# Side-chain substitutions in a minibinder for a putative pre-16S rRNA nuclease

The target is a putative pre-16S rRNA nuclease from Bacillota.

Target sequence: MVIIAIDYGDKRIGVAKSDPLGLLAHGVTTIEWNSDINRPLDILEGIIDEYKASGIVVGLPLNMDDSEGEKAMQVRTFASMLKERCKLPVILFDERLSTVEAHDIMHMQGKKTGKDKKRVDMVAACVILQSYLDEMNKKKK

Starting binder sequence: DIEEIIKIVYDVLEEYKGEYFEAQYKEANNEDDDDKEDLKKLVKLLKILLKMLEKKLKKLYKIEKEQ

The two are predicted to dock like this:
């Protein structure tokens, strides 16, 4: 059972996948896009088909006071579109459930364009996915 | 099959170690402040991921030892 995890952003979308046993996160890619959400959705459908994914996890960037900012609302809209396109379970994973350090790094802002920005986004998706997988394994035990 | 699971986790951990050391090297040798900031984030995220996987591997070894 392969899970795809997504770190949604309005310019870049980081993508990770699990192994079939749901143990480990692996980086897949980072999708760059600007205005047409159908382009990243098309690419994600291809990734889901390639890896025969059975579920999707999207990081939900809630503020620490449990409020939802504009980014969280964009994520909910994106997740709804993805679910409709792929007909797969889409789970919103509260990013505050990762370590405080990981959450703070993923929410850092005010940086200029860099060559490694895509790698950062992809590894952030891995952290989201690994946190999700570890949390699910705790509940099974 | 705990031994197979341990091998899978170990192999992936080794892959991320390689990425972590490469990112550290690039950070140390990068003169562009903007690129260096991204590399700092990358190094920190990879270190967190490595810690998560090392903890998982330790738990798996403990389970194997108890079998």
């Amino acid at each position: 059972m392969v899970i795809i995890a997504i770190d949604y952003g309005d310019k870049r979308i980081g993508v990770a996948k699990s192994d079939p046993l749901g143990l480990l996160a692996h980086g897949v890619t980072t999708i760059e896009w600007n205005s047409d959400i159908n382009r990243p959705l098309d690419i994600l459908e291809g990734i889901i088909d390639e890896y025969k994914a059975s579920g999707i996890v999207v990081g939900l960037p809630l503020n620490m006071d449990d409020s939802e900012g504009e980014k969280a609302m964009q994520v909910r809209t994106f997740a709804s579109m993805l679910k409709e396109r792929c007909k797969l379970p889409v789970i919103l994973f509260d990013e505050r459930l990762s370590t405080v350090e990981a959450h703070d790094i993923m929410h850092m802002q005010g940086k200029k364009t860099g060559k490694d920005k895509k790698r950062v986004d992809m590894v952030a998706a891995c952290v989201i996915l690994q946190s999700y997988l570890d949390e699910m394994n705790k509940k099974k035990k | 099959d705990i031994e197979e699971i341990i091998k899978i986790v170990y192999d992936v951990l080794e892959e991320y170690k390689g990425e972590y050391f490469e990112a550290q090297y690039k950070e140390a040798n990068n003169e562009d402040d903007d690129d260096k900031e991204d590399l700092k984030k990358l190094v920190k995220l990879l270190k967190i991921l490595l810690k998560m996987l090392e903890k998982k591997l330790k738990k798996l070894y403990k389970i194997e030892k108890e079998q």

Every structure and outcome here is a computed prediction, and none has been tested by experiment.

## The middle of helix 2

Round 1 makes Leu45Asn, and with it predicted binding weakens sharply. Leu45, on the binder's helix 2, lies against the target's Ile105 and Ala124, whereas the asparagine variant cannot be placed reliably on the target. A short polar amide probably makes a poor partner for this nonpolar surface. The starting sequence remains the working design.

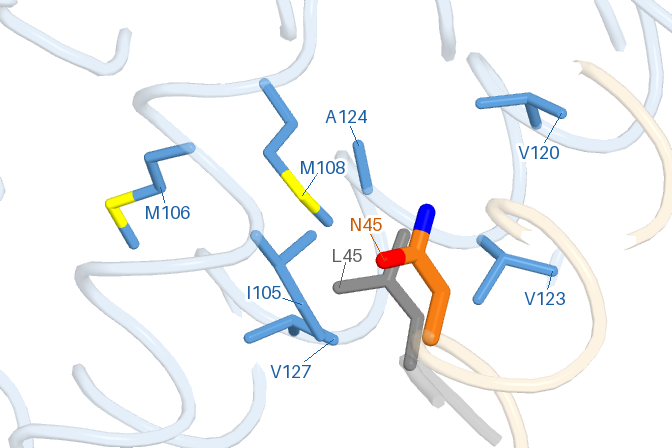
Leu45Asn, with the old side chain in gray, the new one in orange, and target residues including Ile105, Val123 and Ala124 in blue. These views use one predicted model apiece and draw its polar contacts as dashes; the discussion ignores those that don't recur across predictions.

## The edges of the interface

Round 2, Ile8Gln: probably a neutral change in predicted binding. Ile8, on helix 1, only brushes the target's Leu24, and glutamine makes similarly light contact with Leu24 and Asp19. The binder's Val12 loses contact with target His26, at no evident cost. Ile8 stays.

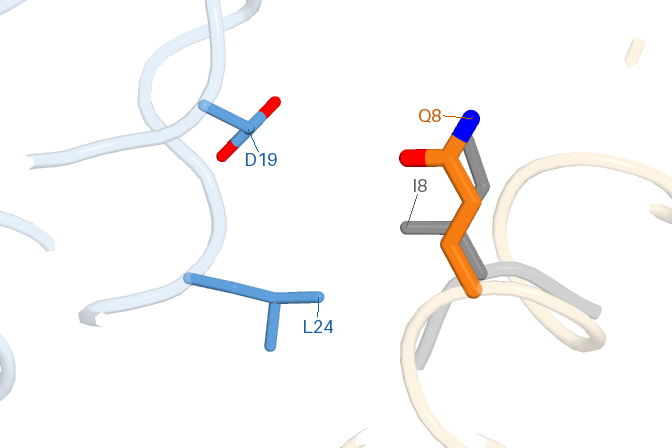
Ile8Gln beside the target's Asp19 and Leu24.

In round 3, the calculations indicate that Asp35Glu is neutral toward complex formation. Asp35, on helix 2, grazes the target loop from Gly114 to Asp116, while glutamate grazes only Lys115. The charge is conserved, and little seems to depend on the extra length. The substitution is not kept.

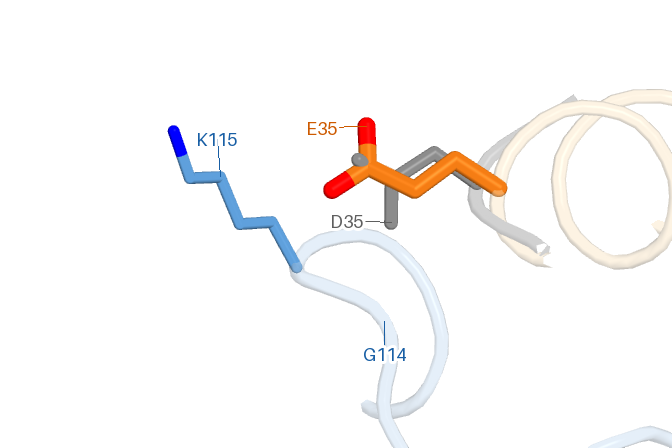
Asp35Glu near the target's Gly114 and Lys115.

If Lys56Val is made, as in round 4, the binder is expected to bind about equally well. Lys56, on helix 2, forms a salt bridge with target Asp134, which valine cannot do. Elsewhere, the binder's Asp34 and Asp38 gain bridges to the target's Lys111 and Lys117. These may compensate, or the original bridge may be worth little. Lys56 is retained.

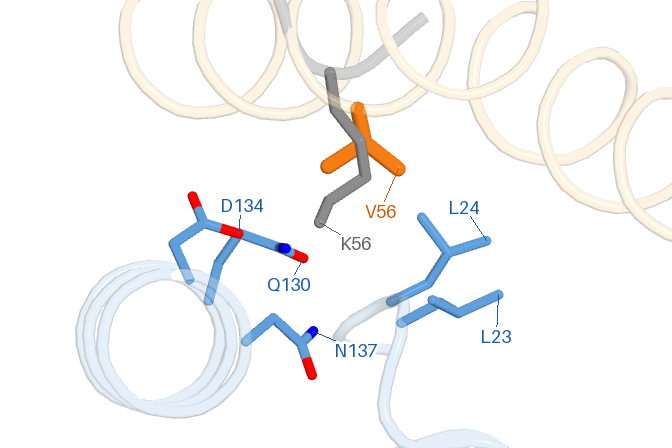
Lys56Val with the target's Leu23, Leu24, Gln130 and Asp134.

With Glu15Val, in round 5, predicted binding holds steady. Neither side chain makes lasting contact with the target from this helix 1 position, which likely explains why removing the charge matters so little. The working design is unchanged.

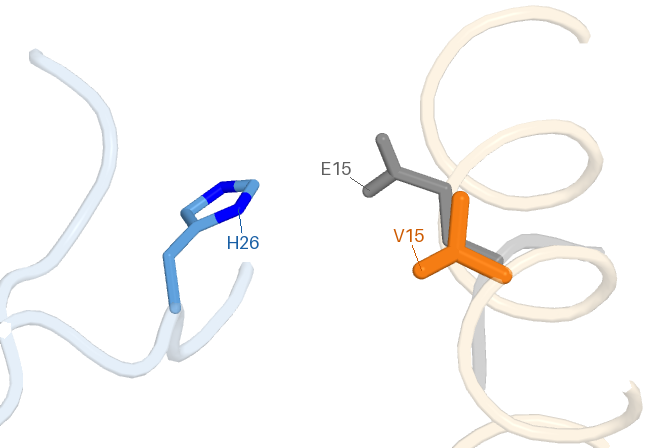
Glu15Val shown with the target's His26.

## Tyr16 and the binding face of helix 2

Round 6, Tyr16Val + Leu45Phe + Ile48Leu: predicted to be a much worse binder. No dependable binding arrangement emerges. In the working design, Tyr16 on helix 1 hydrogen-bonds to the backbone of target Ala25, and Ile48 on helix 2 rests on target Glu101 and Ala102. Valine cannot make that bond, phenylalanine may crowd the space Leu45 fills, and leucine branches differently from isoleucine. Their effects cannot be separated, and all are dropped.

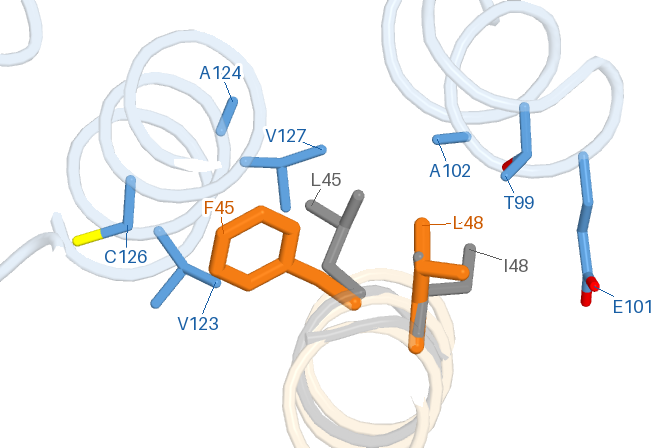
Leu45Phe + Ile48Leu laid onto the earlier design's pose, near target Glu101, Ala102, Val123 and Ala124.

In round 7, the calculations indicate that Leu42Trp strongly disfavors complex formation. Leu42, on helix 2, fits against the target's Arg119, Val120 and Val123, but with tryptophan the binder's placement becomes uncertain. The indole is probably too bulky for this site, despite being hydrophobic. Leu42 stays.

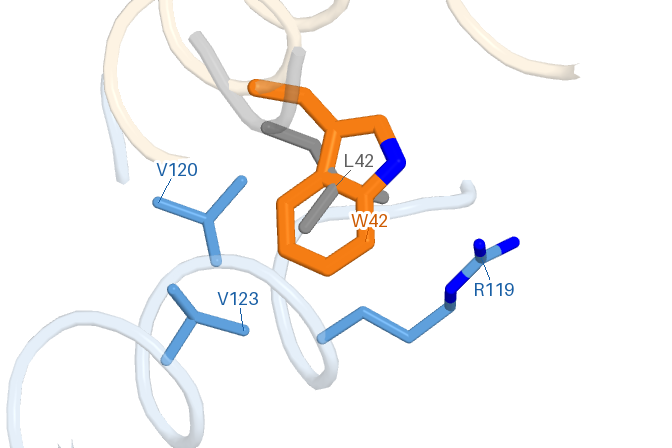
Leu42Trp with the target's Arg119, Val120 and Val123.

If Leu39Phe is made, as in round 8, the binder is predicted to bind about as well as before. Both side chains lie against target Asp116. Position 39 is only a helical turn from 42, yet it appears to have room for a ring. With no clear gain, the substitution is set aside.

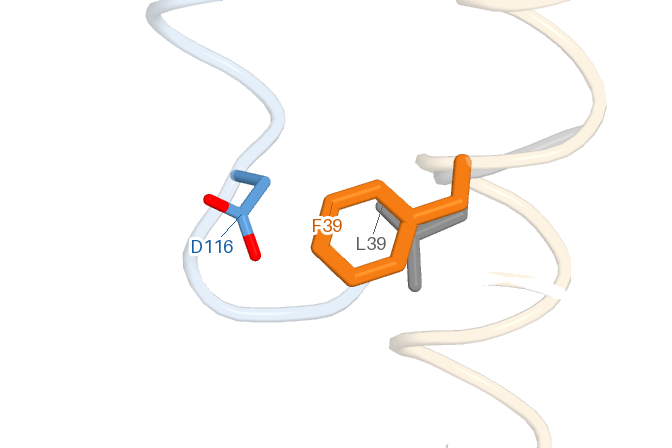
Leu39Phe beside the target's Asp116.

With Tyr16Asn + Glu37Phe + Met52Leu, in round 9, predicted binding weakens greatly. The variant has no well-defined position on the target. Asparagine may be too short to preserve Tyr16's bond to target Ala25, and branched leucine may fit poorly where the flexible Met52 meets target Gln130 and Ser131. Glu37, also on helix 2, has no lasting target contact, but its replacement could still contribute. None is carried forward.

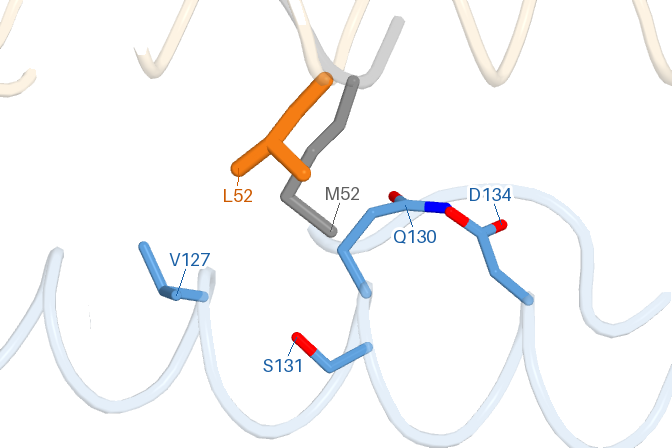
Met52Leu laid onto the earlier design's pose, with target Val127, Gln130, Ser131 and Asp134.

## Around the target's Leu24 and Ala25

Round 10, Leu53Gln: expected to be a much poorer binder. Leu53, on helix 2, rests against target Gln130. Glutamine keeps that contact, reaches target Leu24, and hydrogen-bonds to Gln130 and the Ala25 backbone, so the contacts do not explain the loss. One possibility is that stripping water from the amide costs more than its new bonds repay. Leu53 remains.

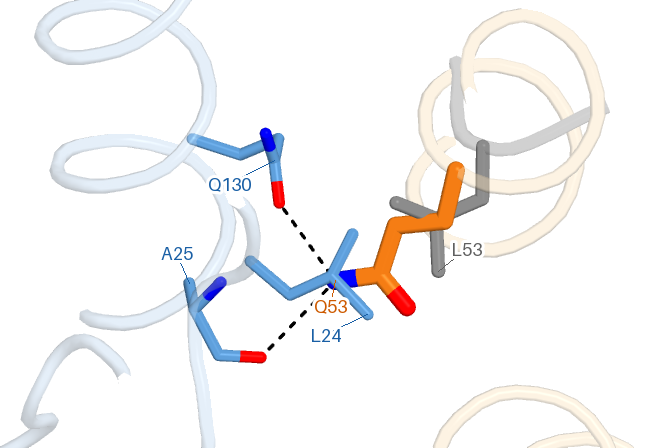
Leu53Gln among the target's Leu24, Ala25 and Gln130.

In round 11, the calculations indicate that Val9Pro heavily disfavors complex formation. Proline touches target Leu24, as valine does, but the binder's Ile5 and Val12 lose their contacts with target Leu23 and His26, while other contacts appear. Proline lacks the backbone NH that helical hydrogen bonding needs, so it plausibly distorts helix 1. The working design keeps Val9.

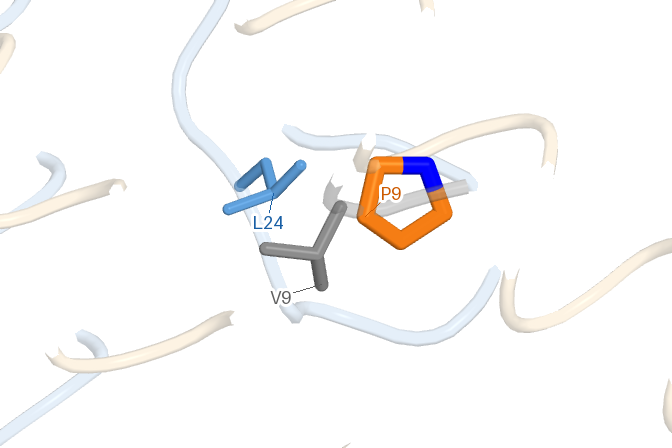
Val9Pro beside the target's Leu24.

If Val12His is made, as in round 12, the binder is predicted to bind better. Histidine keeps valine's contacts from helix 1 to target Leu24 and His26, and adds a hydrogen bond to the Ala25 backbone. Meanwhile, the binder's Tyr16 loses its own bond to Ala25, and Leu53 loses contact with target Gln130. A ring that can both pack and hydrogen-bond seems well suited to this target strand. Val12His joins the working design.

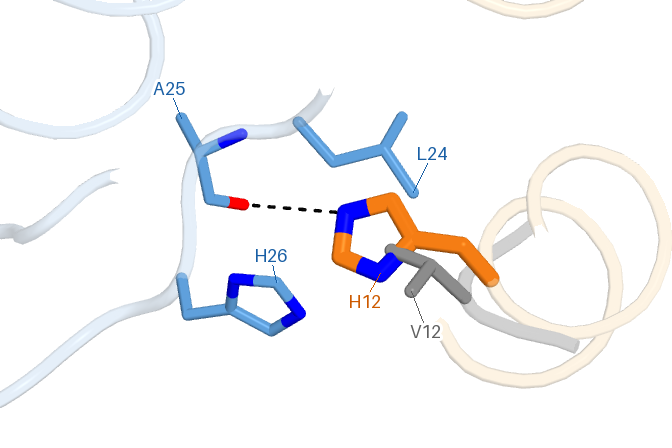
Val12His with the target's Leu24, Ala25 and His26.

## Around the target's Arg119 and Val123

With Leu46Phe, in round 13, modelled binding holds steady against the new working design. Either side chain reaches from helix 2 to target Val123, and the binder's Tyr16 regains its bond to target Ala25. The ring is accommodated without evident benefit and is not adopted in this round.

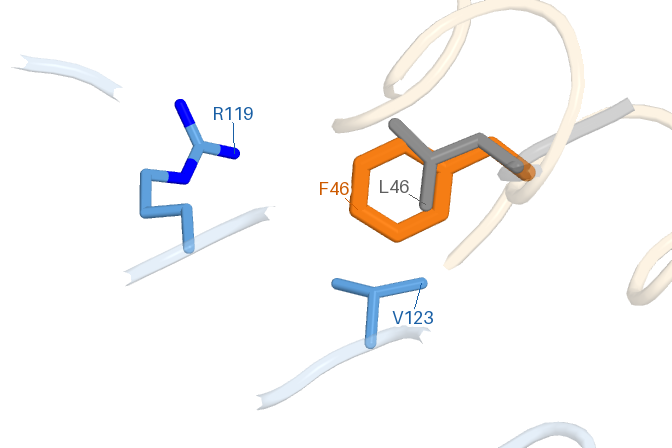
Leu46Phe near the target's Arg119 and Val123.

Round 14, Glu19Asp + Lys41Met + Leu46Phe: predicted to be a better binder. On helix 1, Asp19 preserves glutamate's salt bridge to target Arg119. On helix 2, Met41 keeps lysine's contacts with target Ile105, Met108 and Val120 and adds Lys112, while Phe46 now meets Arg119 as well as Val123. The binder's Glu22 also gains a bridge to Arg119.

Uncharged methionine plausibly suits a nonpolar patch next to a target lysine. Since Leu46Phe alone is neutral, the gain probably involves the other substitutions or the combination, but neither is tested alone. All three enter the working design.

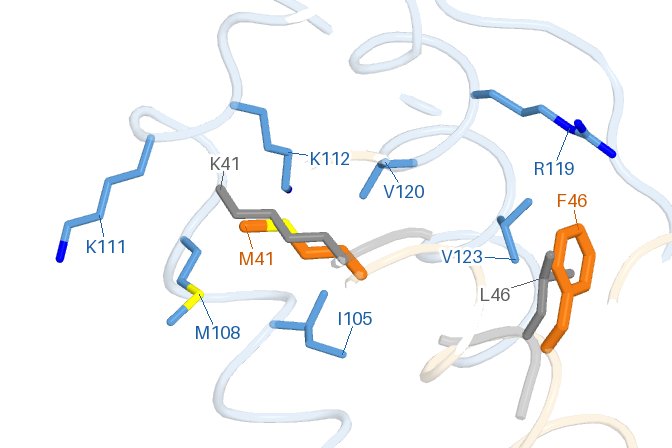
Lys41Met + Leu46Phe with target residues including Ile105, Met108, Lys112, Arg119 and Val123.

## The flanks of both helices and Met52

In round 15, the calculations indicate that Ile8Ala is neutral toward complex formation. Alanine, like isoleucine, only skims target Leu24. Together with Ile8Gln, this suggests that the side chain here contributes little. The working design keeps Ile8.

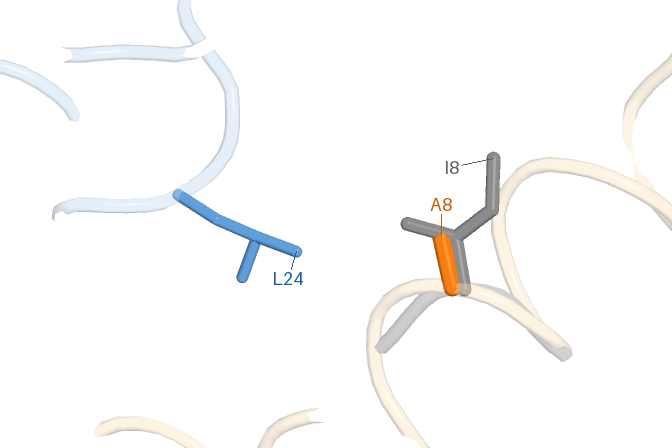
Ile8Ala beside the target's Leu24.

If Glu37Phe + Met52Arg + Ile63Glu is made, as in round 16, the binder is expected to bind far worse. The variant cannot be positioned with confidence. Of these helix 2 residues, only Met52 steadily touches the target, at Gln130 and Ser131, so a long charged arginine there is a reasonable suspect. However, Glu37Phe also appears in round 9, and Ile63Glu might disturb the binder's own fold. None is kept.

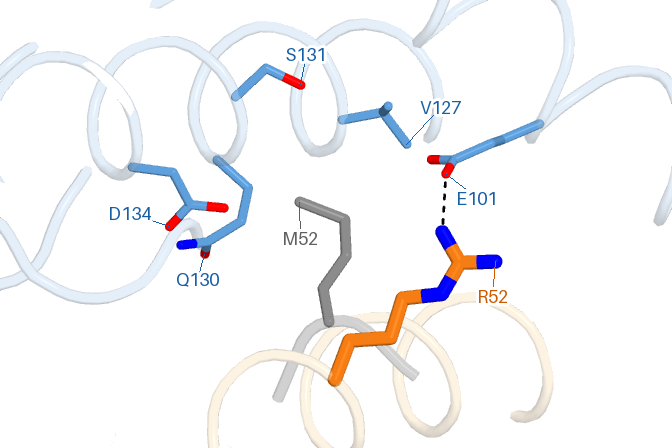
Met52Arg with the target's Glu101, Val127, Gln130, Ser131 and Asp134.

## The interface as a whole

The best design overall comes from round 14 and carries Val12His + Glu19Asp + Lys41Met + Leu46Phe. It is predicted to bind better than the starting design, with a confidently modelled interface.

Final binder sequence: DIEEIIKIVYDHLEEYKGDYFEAQYKEANNEDDDDKEDLKMLVKLFKILLKMLEKKLKKLYKIEKEQ

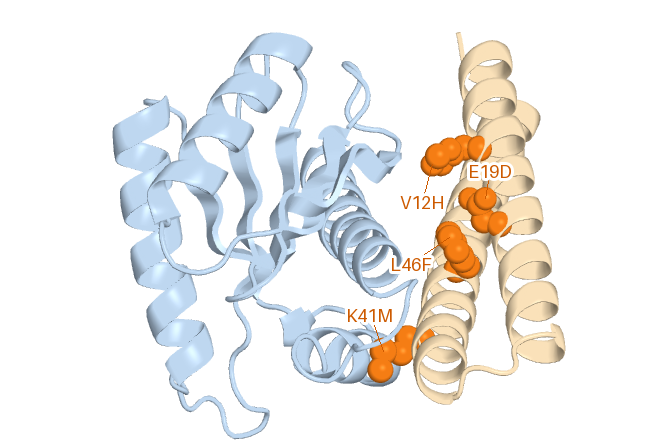
The whole final complex, with the target in pale blue, the binder in pale orange, and side chains that differ from the start as orange spheres.

The predictions favor a nonpolar face on helix 2, with Leu42 and Leu45 against the target patch formed by Ile105, Val120, Val123 and Ala124, and Leu53 against target Leu24 and Gln130. The binder's Met41, Phe46, Ile48, Leu49 and Met52 extend that face, though none is shown to be essential by itself. On helix 1, the predictions favor histidine at 12, which joins Tyr16 in bonding to the backbone of target Ala25, while acidic residues at 19 and 22 pair with target Arg119.

Binder positions 8, 15, 35, 39 and 56 tolerate the substitutions tried. The predictions disfavor polar amides at 45 or 53, tryptophan at 42 and proline at 9. They also suggest keeping Tyr16 and Met52, although that evidence comes only from combined substitutions.